# Side-chain recognition between a minibinder and an Escherichia coli flagellar protein

The target is a protein involved in flagellar function in Escherichia coli.

Target sequence: MQLPAFITVPPPTLWFVQRRRYFRISAPLHPPYFCQTKLADNSTLRFRLYDLSLGGMGALLETAKPAELQEGMRFAQIEVNMGQWGVFHFDAQLISISERKVIDGKNETITTPRLSFRFLNVSPTVERQLQRIIFSLEREAREKADKVRD

Starting binder sequence: MMELLRAVLEKVANEDHVKSIKVYLRRIGGNVYVVIELTALDYQGGEDESIIMFSKKYYDEKKVRELLKEFFPNAKIEFLGEQ

Predicted structure:
């Protein structure tokens, strides 16, 4: 099982550096946490929390994007249901809608919309709530990492 | 190389809203590298940066351009040459 010592090719090297201004914490894939808000026609828009920072959140739509959903729209009191950690409400502005391509279990490419929200009207009380959520998510991620190590 | 680049671009596309991309060549210590700078909006409207670098000997500009358009069809993409 020994190759000839005269044939060595170093692997290609790619350097990747990412610099963010604000820390983001990922939401868990399992169990997922869900957000919801009302559209102008009083229908409910539901999306999955993807990540969170003190200034905003990323979310995934697991359904088709409603036609009326547009960048710049403002939403009052978006509900963020964090299960055992509680239920929270934030004002936010939708700042971007992007598309993601994933391959499903049938080897088909599907597109999943990603929503990026900027929080609005952030009082000291709201900021404390956000810090609590971020702490809870960080603790949850650490506990899952410890279980895998065991 | 292009498989590694694809994987990194997919990660960035999944995590960030990239608005602009600059691709240029940079000479470091007698070697030439391709640099890809991706600028994304953070949630507060500021800017985040992702930087990818690899040796020019693996550079295929046509493939890089195709990959960047695949993952970032709405981003402004500039190829700037040697910087």
């Amino acid at each position: 099982m020994q190759l000839p010592a005269f044939i060595t090719v170093p692997p290609p090297t790619l350097w990747f550096v990412q610099r963010r201004r604000y820390f983001r914490i990922s939401a868990p894939l399992h169990p997922p946490y869900f957000c919801q808000t009302k559209l102008a026609d009083n229908s409910t828009l539901r999306f999955r929390l993807y990540d969170l920072s003190l200034g905003g959140m990323g979310a995934l739509l697991e359904t088709a994007k409603p036609a009326e959903l547009q960048e710049g729209m403002r939403f009052a009191q978006i509900e963020v249901n964090m299960g055992q950690w509680g239920v929270f409400h934030f004002d936010a502005q939708l700042i971007s809608i992007s598309e993601r391509k994933v391959i499903d279990g049938k080897n088909e490419t599907i597109t999943t919309p990603r929503l990026s929200f900027r929080f609005l009207n952030v009082s000291p009380t709201v900021e404390r709530q956000l810090q609590r959520i971020i702490f809870s998510l960080e603790r949850e991620a650490r506990e899952k990492a410890d279980k895998v190590r065991d | 190389m292009m498989e590694l680049l694809r994987a990194v671009l997919e990660k960035v596309a999944n995590e960030d809203h990239v608005k602009s991309i600059k691709v240029y060549l940079r000479r470091i210590g007698g070697n030439v590298y391709v640099v890809i700078e991706l600028t994304a909006l953070d949630y507060q409207g500021g800017e985040d940066e992702s930087i990818i670098m690899f040796s020019k000997k693996y550079y295929d500009e046509k493939k890089v351009r195709e990959l960047l358009k695949e993952f970032f069809p709405n981003a402004k993409i500039e190829f700037l040459g040697e910087q």

All structures and changes in binding described here are computed predictions, and none has been confirmed by measurement.

## 1. Tyr43→Glu

Tyr43→Glu yields a binder predicted to grip the target far less firmly than the starting design. This binder loop tyrosine lies against target Arg24, Asp51, Gly56, Met57, Gly58 and Ser116, and hydrogen-bonds to Asp51, Arg114 and the Gly58 backbone. With glutamate, the complex cannot be modelled reliably. Losing the ring and bringing a negative charge near Asp51 may both hurt. The starting sequence remains the working design.

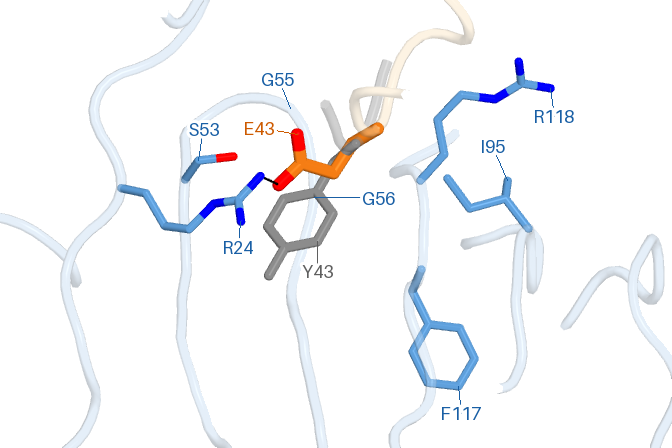
Tyr43→Glu, with the old side chain gray, the new one orange and target residues, including Arg24, Gly56 and Arg118, blue. Here and below, any dashes link polar atoms that lie close in one sampled model; the text goes by what most predictions agree on, which may be fewer bonds.

## 2. Glu15→Asp

Glu15→Asp renders the modelled binder stickier toward the target. The shorter acid, in the binder's first helix, gives up a salt bridge to target Arg20 and hydrogen-bonds to Tyr50 instead, keeping its backbone bonds to Arg24 and Arg114. Binder His17 also gains a hydrogen bond to target Ser96. A shorter side chain has less freedom to lose on binding, which may favor the exchange. This variant becomes the working design.

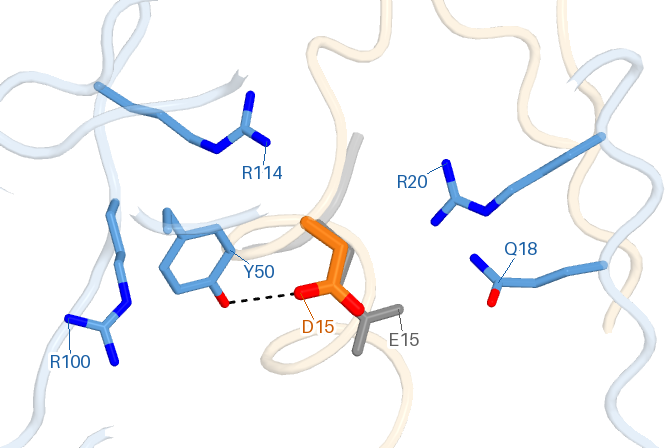
Glu15→Asp, shown with target Arg20, Tyr50 and Arg114.

## 3. Glu47→Gly

With Glu47→Gly, predicted binding suffers. The glutamate, in the binder's third strand, only grazes target Arg21, and glycine makes no lasting contact. So small a change in contacts explains little, though glycine may loosen the strand or remove a charge that suits the nearby arginines. Glu47 stays.

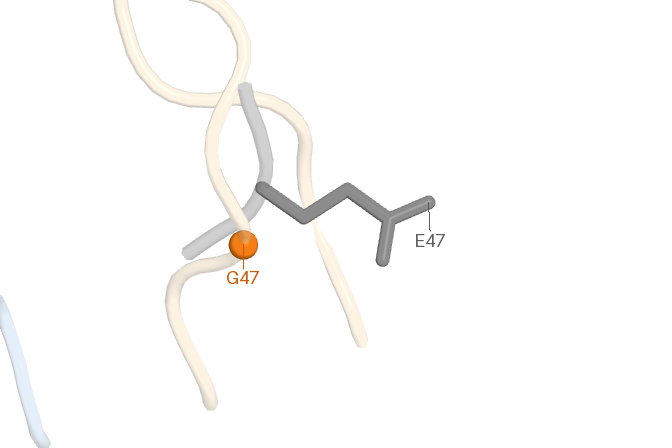
Glu47→Gly, with no target residue near enough to be drawn.

## 4. Leu4→Val and Phe71→His

In the modelled complex, the variant carrying Leu4→Val and Phe71→His binds about as favorably as the working design. Binder position 4, in the first helix, shifts from target Pro12 to Leu14. Binder Met1 and Tyr58 also leave Pro12, while Phe54 settles against Leu14, so the nonpolar changes may balance. Position 71, in the second helix, makes no lasting contact either way. Neither mutation is kept.

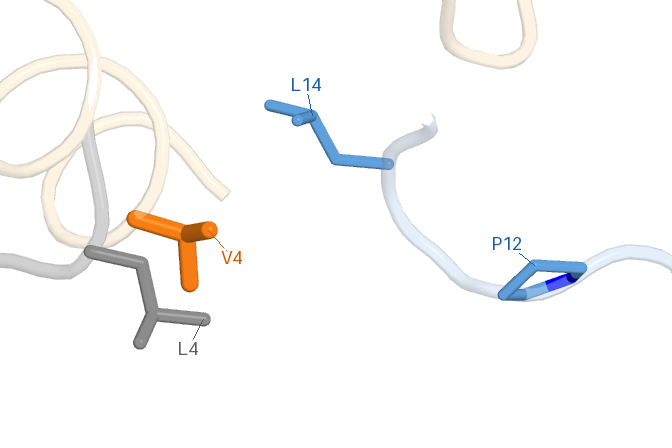
Leu4→Val, shown with target Pro12 and Leu14.

## 5. Gln44→Gly

Gln44→Gly gives a binder expected to hold the target more firmly than the working design. The loop glutamine rests against target Tyr22 and Gly55, whereas glycine forms a backbone hydrogen bond to Arg21. Binder Tyr43 gains a backbone bond to target Arg118, although binder Asp48 loses its salt bridge to Arg20. Glycine's conformational freedom probably lets the loop present its backbone to the arginines. The mutation joins the working design.

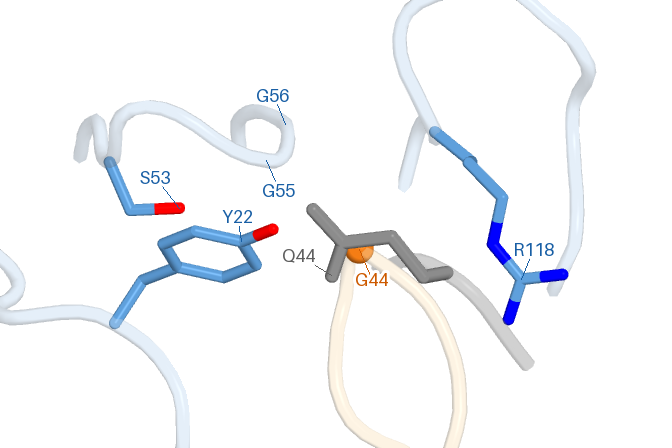
Gln44→Gly, shown with target Tyr22, Gly55 and Arg118.

## 6. Ala13→Asn and Leu41→Ser

Together, Ala13→Asn and Leu41→Ser make the binder much less sticky in the prediction. In the first helix, Asn13 brushes target Glu99, Arg100 and Lys101, where alanine reaches only Glu99. In the second strand, Ser41 stays near target Arg24 but loses leucine's light contact with Ile95. The bond from binder Gly44 to target Arg21 disappears, while binder Asn14 gains a backbone bond to Tyr50 and Asp48 regains Arg20. Either mutation could be responsible, and both are discarded.

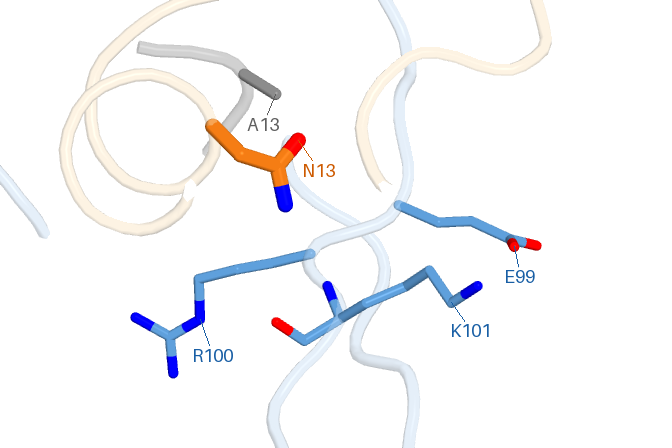
Ala13→Asn, shown with target Glu99, Arg100 and Lys101.

## 7. Val64→Leu

As for Val64→Leu, computed binding is essentially unaffected. Neither side chain at this position in the binder's second helix engages the target, so a conservative swap presumably has little to alter. The working design keeps valine.

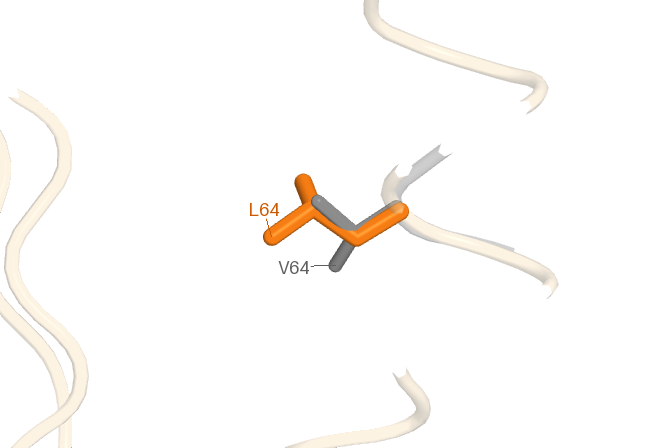
Val64→Leu, with no target residue within drawing range.

## 8. Val12→Leu and Gly46→Tyr

The variant with Val12→Leu and Gly46→Tyr is modelled to bind less favorably than the working design. Binder position 12, in the first helix, still meets target Phe16. In the third strand, Tyr46 leans on target Arg21 and Tyr22, where glycine only skims Arg21 and Arg118. However, binder Lys11 leaves Phe16, His17 no longer nestles against Ser96, and Gly44 loses its bond to Arg21. Added bulk at either site may displace these neighbors. The pair is dropped.

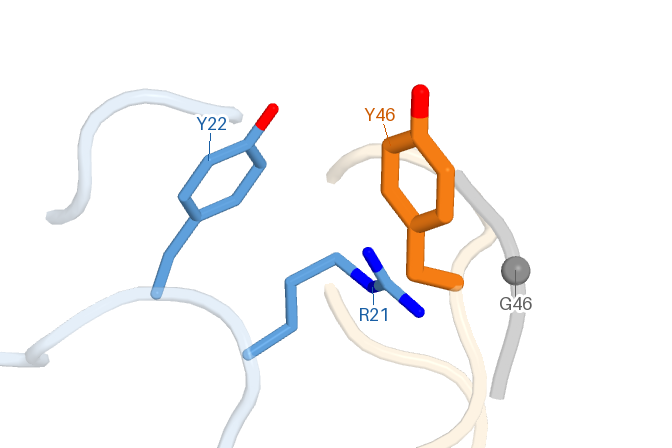
Gly46→Tyr, shown with target Arg21 and Tyr22.

## 9. Leu41→Ile

Leu41→Ile yields a binder predicted to grip about as firmly as the working design. Isoleucine in the second strand keeps a faint contact with target Ile95 and loses the one with Arg24, which therefore seems dispensable. This leaves open whether the position tolerates a small polar residue such as serine. Leu41 remains.

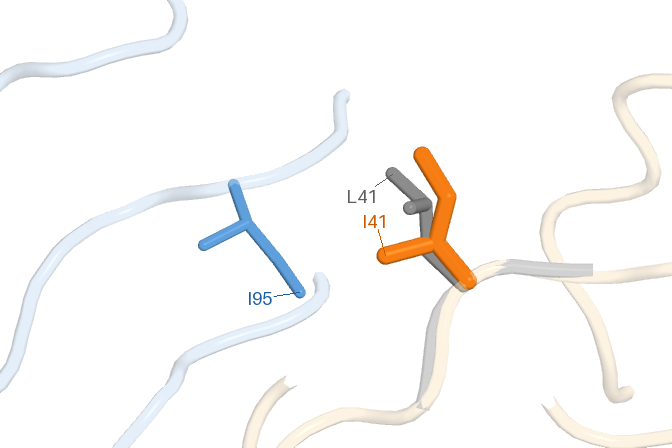
Leu41→Ile, shown with target Ile95.

## 10. Asn14→Tyr and Tyr43→Phe

Asn14→Tyr with Tyr43→Phe leaves the modelled binder far less sticky. Binder Tyr14, in the first helix, still touches target Arg100 but lacks asparagine's hydrogen bonds with the Lys101 backbone and Arg114. Phe43 stays against target Arg24, Gly56 and Met57, but without a hydroxyl it makes no bonds to Asp51, Arg114 or Gly58. Binder Asp15 also loses its bonds to Tyr50 and Arg114, and His17 its bond to Ser96. This polar network probably matters, but the two mutations' effects cannot be separated. Neither is retained.

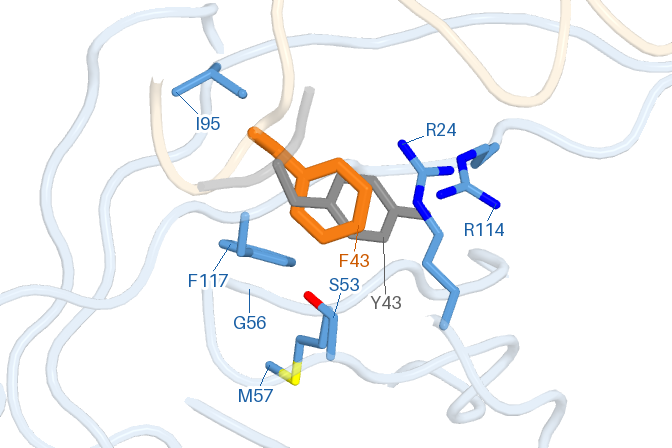
Tyr43→Phe, shown with target Arg24, Gly56, Met57 and Arg114.

## 11. Glu49→Lys

With Glu49→Lys, predicted binding is about unchanged. This residue in the binder's third strand pairs with target Arg19 backbone to backbone, which likely explains why a charge reversal is tolerated. Binder Asn14 loses its backbone bond to target Arg114 at no evident cost. The working design keeps Glu49.

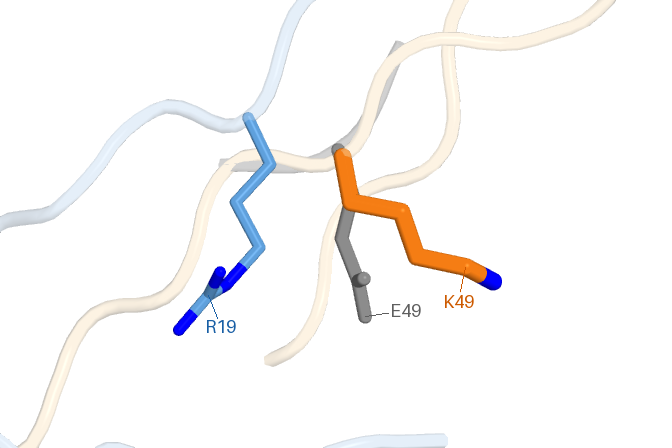
Glu49→Lys, shown with target Arg19.

## 12. Glu10→Gln and His17→Asn

In the computed complex, the variant combining Glu10→Gln and His17→Asn binds more favorably than the working design. Binder Gln10, in the first helix, just reaches target Lys101, where glutamate has no lasting partner. In the following loop, Asn17 trades histidine's hydrogen bond and close contact with target Ser96 for glancing contacts with Ile95 and Ser96. These contacts do not explain the gain, and neither mutation can be credited alone. Both enter the working design.

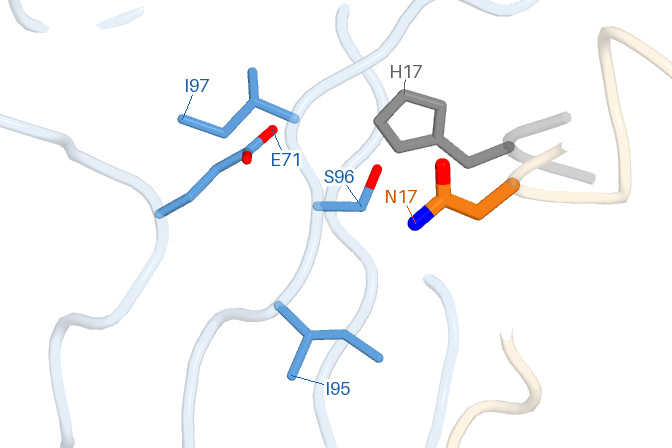
His17→Asn, shown with target Ile95, Ser96 and Ile97.

## 13. Asn14→Gln

Asn14→Gln produces a binder expected to grip far less firmly than the working design. Glutamine keeps the backbone bond to target Arg114 but loses both the contact with Arg100 and the hydrogen bond to the Lys101 backbone. Binder Asp42 also leaves target Arg21, though Asn17 gains a bond to Ser96. Since tyrosine misses Lys101 too, asparagine's short reach appears to place its amide precisely. Asn14 stays.

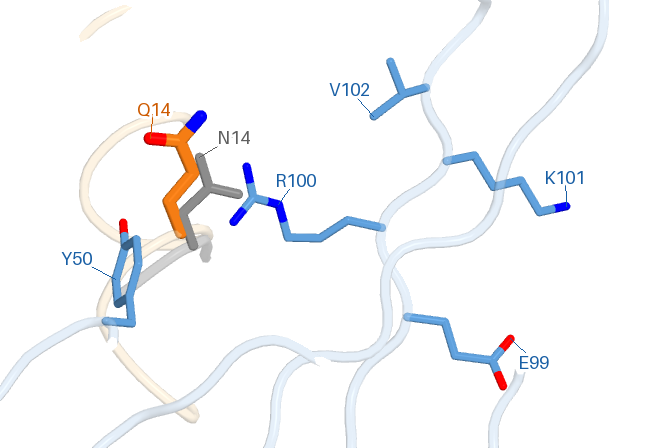
Asn14→Gln, shown with target Arg100, Lys101 and Val102.

## 14. Tyr43→Asn

Tyr43→Asn renders the binder much less sticky in the model. Asparagine hydrogen-bonds to target Asp51 and Ser116 and touches Gly56 and Met57, but loses Arg24, Gly58, Arg114 and Arg118. Elsewhere, binder Asn14 swaps its bond with target Lys101 for one with Tyr50, Asp15 loses Tyr50 and Asp42 leaves Arg21, while Asn17 gains a bond to Ser96 and Asp48 regains Arg20. Taken with glutamate and phenylalanine, this suggests a site that needs a large ring with a polar tip. Tyrosine is kept.

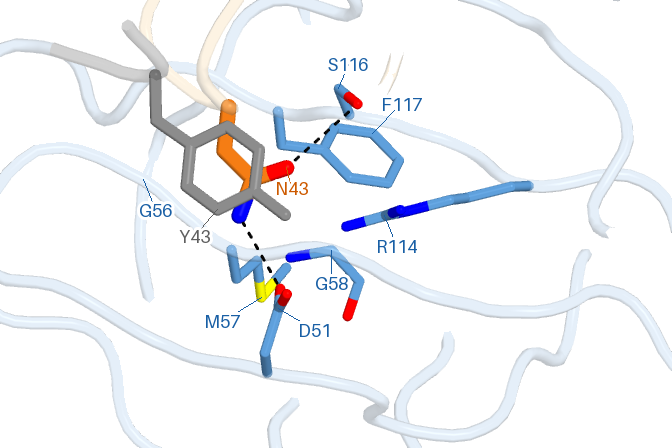
Tyr43→Asn, shown with target Asp51, Met57, Arg114 and Ser116.

## 15. Met53→Glu

In the case of Met53→Glu, computed binding hardly changes. Both residues lie against target Trp15 and pair with its backbone from the binder's third strand. Glutamate's methylene groups may stand in adequately for methionine's nonpolar chain. The mutation is not adopted.

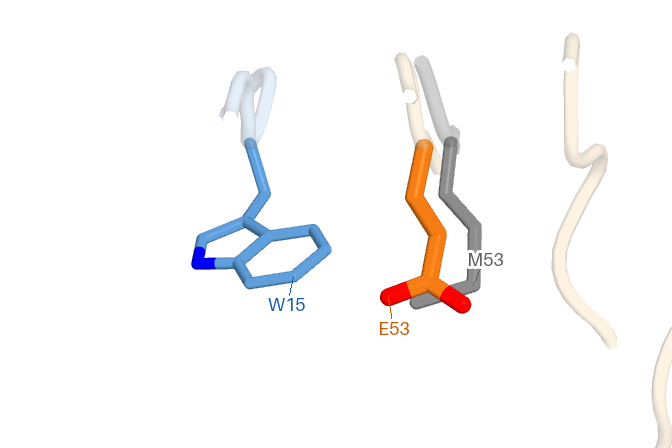
Met53→Glu, shown with target Trp15.

## 16. Leu5→Asn and Tyr58→Ile

The variant bearing Leu5→Asn and Tyr58→Ile is predicted to bind far less favorably than the working design. Binder Leu5, in the first helix, sits against target Leu14, which asparagine scarcely reaches. Ile58, in a loop, loses tyrosine's light contacts with target Pro11 and Pro12. Binder Lys11 also leaves Phe16, and Gly44 loses its bond to Arg21. Poorer cover of this nonpolar stretch is a plausible cause, though neither mutation is tested alone. Both are set aside.

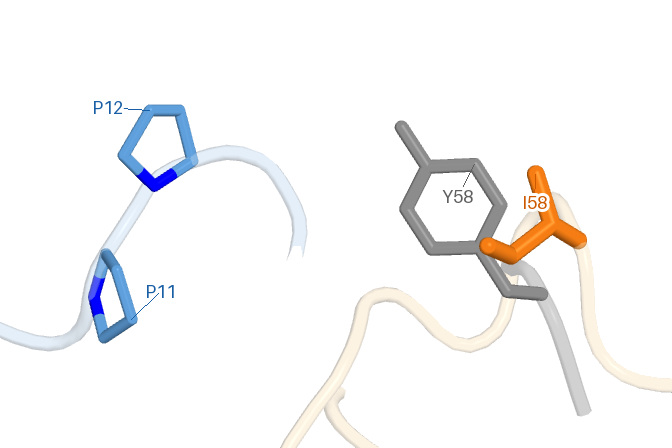
Tyr58→Ile, shown with target Pro11 and Pro12.

## 17. Asp48→Ala

Asp48→Ala yields a binder whose predicted grip is much weaker than the working design's. Alanine in the third strand still touches target Arg20 but cannot form aspartate's salt bridge to Arg24 or its hydrogen bond to the Arg21 backbone. Binder Asp42 turns from Arg21 to a salt bridge with Arg24, Gly44 loses its bond to Arg21, and Asp16 its bond to Gln18. The carboxylate apparently organizes this arginine-rich loop of the target. Asp48 stays.

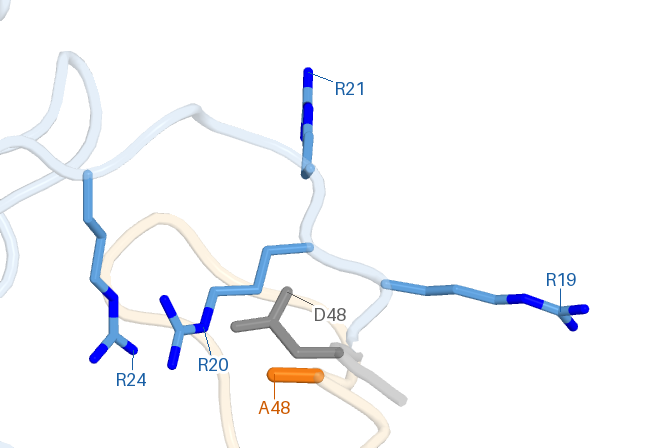
Asp48→Ala, shown with target Arg20, Arg21 and Arg24.

## 18. Ser50→Asp

Ser50→Asp makes the modelled binder less sticky. Aspartate in the third strand keeps serine's hydrogen bond to target Gln18 and adds contact with Phe16, but binder Gly44 and Gly45 lose their backbone bonds to target Arg21. A charge beside a nonpolar ring may be costly, or the larger side chain may shift the strand. Serine is retained.

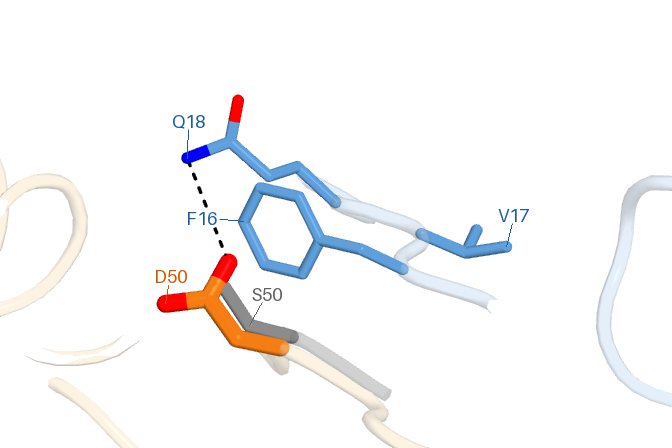
Ser50→Asp, shown with target Phe16, Val17 and Gln18.

## 19. Asp42→Asn

With Asp42→Asn, predicted binding declines. Aspartate, in the binder's second strand, rests against target Arg21, whereas asparagine lies against Tyr22, and binder Gly44 and Gly45 lose their bonds to Arg21. The two side chains are similar in size, so the negative charge probably helps hold the arginine beside the glycines. Asp42 remains.

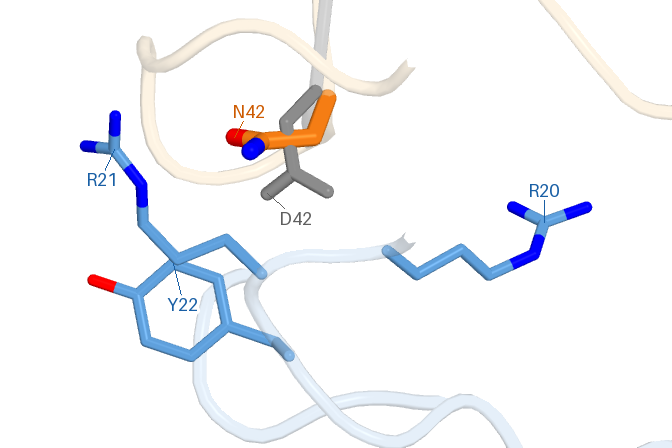
Asp42→Asn, shown with target Arg20, Arg21 and Tyr22.

## The resulting design and the target's preferences

The best design overall carries Glu10→Gln, Glu15→Asp, His17→Asn and Gln44→Gly. It is predicted to bind far better than the starting design, with a confidently modelled interface.

Final binder sequence: MMELLRAVLQKVANDDNVKSIKVYLRRIGGNVYVVIELTALDYGGGEDESIIMFSKKYYDEKKVRELLKEFFPNAKIEFLGEQ

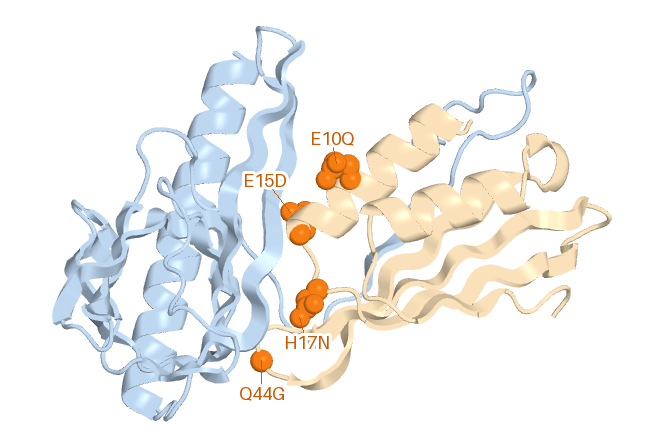
The whole final complex, with the target pale blue, the binder pale orange and the side chains that differ from the start as orange spheres.

The predictions favor tyrosine at binder position 43, with its ring against target Arg24, Gly56 and Met57 and its hydroxyl among Asp51, Gly58 and Arg114. They also favor short polar side chains in the binder's first helix: Asn14 for the target's Lys101 backbone and Asp15 for its Tyr50. Gln10 and Asn17 are supported only as a pair.

The target's Arg20, Arg21 and Arg24 are best met by acids and exposed backbone. Binder Asp42, Glu47 and Asp48 each outperform the neutral replacement tried, Gly44 and Gly45 bond to Arg21, and Asp16, never varied, forms salt bridges with Arg20 and Arg24.

Binder positions 49, 51 and 53 pair backbone to backbone with target Arg19, Val17 and Trp15, and positions 49 and 53 tolerate a change of charge. Beside them, small neutral Ser50 suits target Gln18, while binder Leu4, Leu5, Val8, Val12 and Ile52 give target Leu14 and Phe16 nonpolar cover.

The predictions argue against replacing binder Tyr43, lengthening Asn14, neutralizing the acids at positions 42, 47 and 48, or adding one at position 50. Less certainly, they discourage a polar residue at position 5 and bulk at position 12 or 46. Changes that cost binder Gly44 its bond to target Arg21 are best avoided, since every variant that loses it is predicted to bind less well.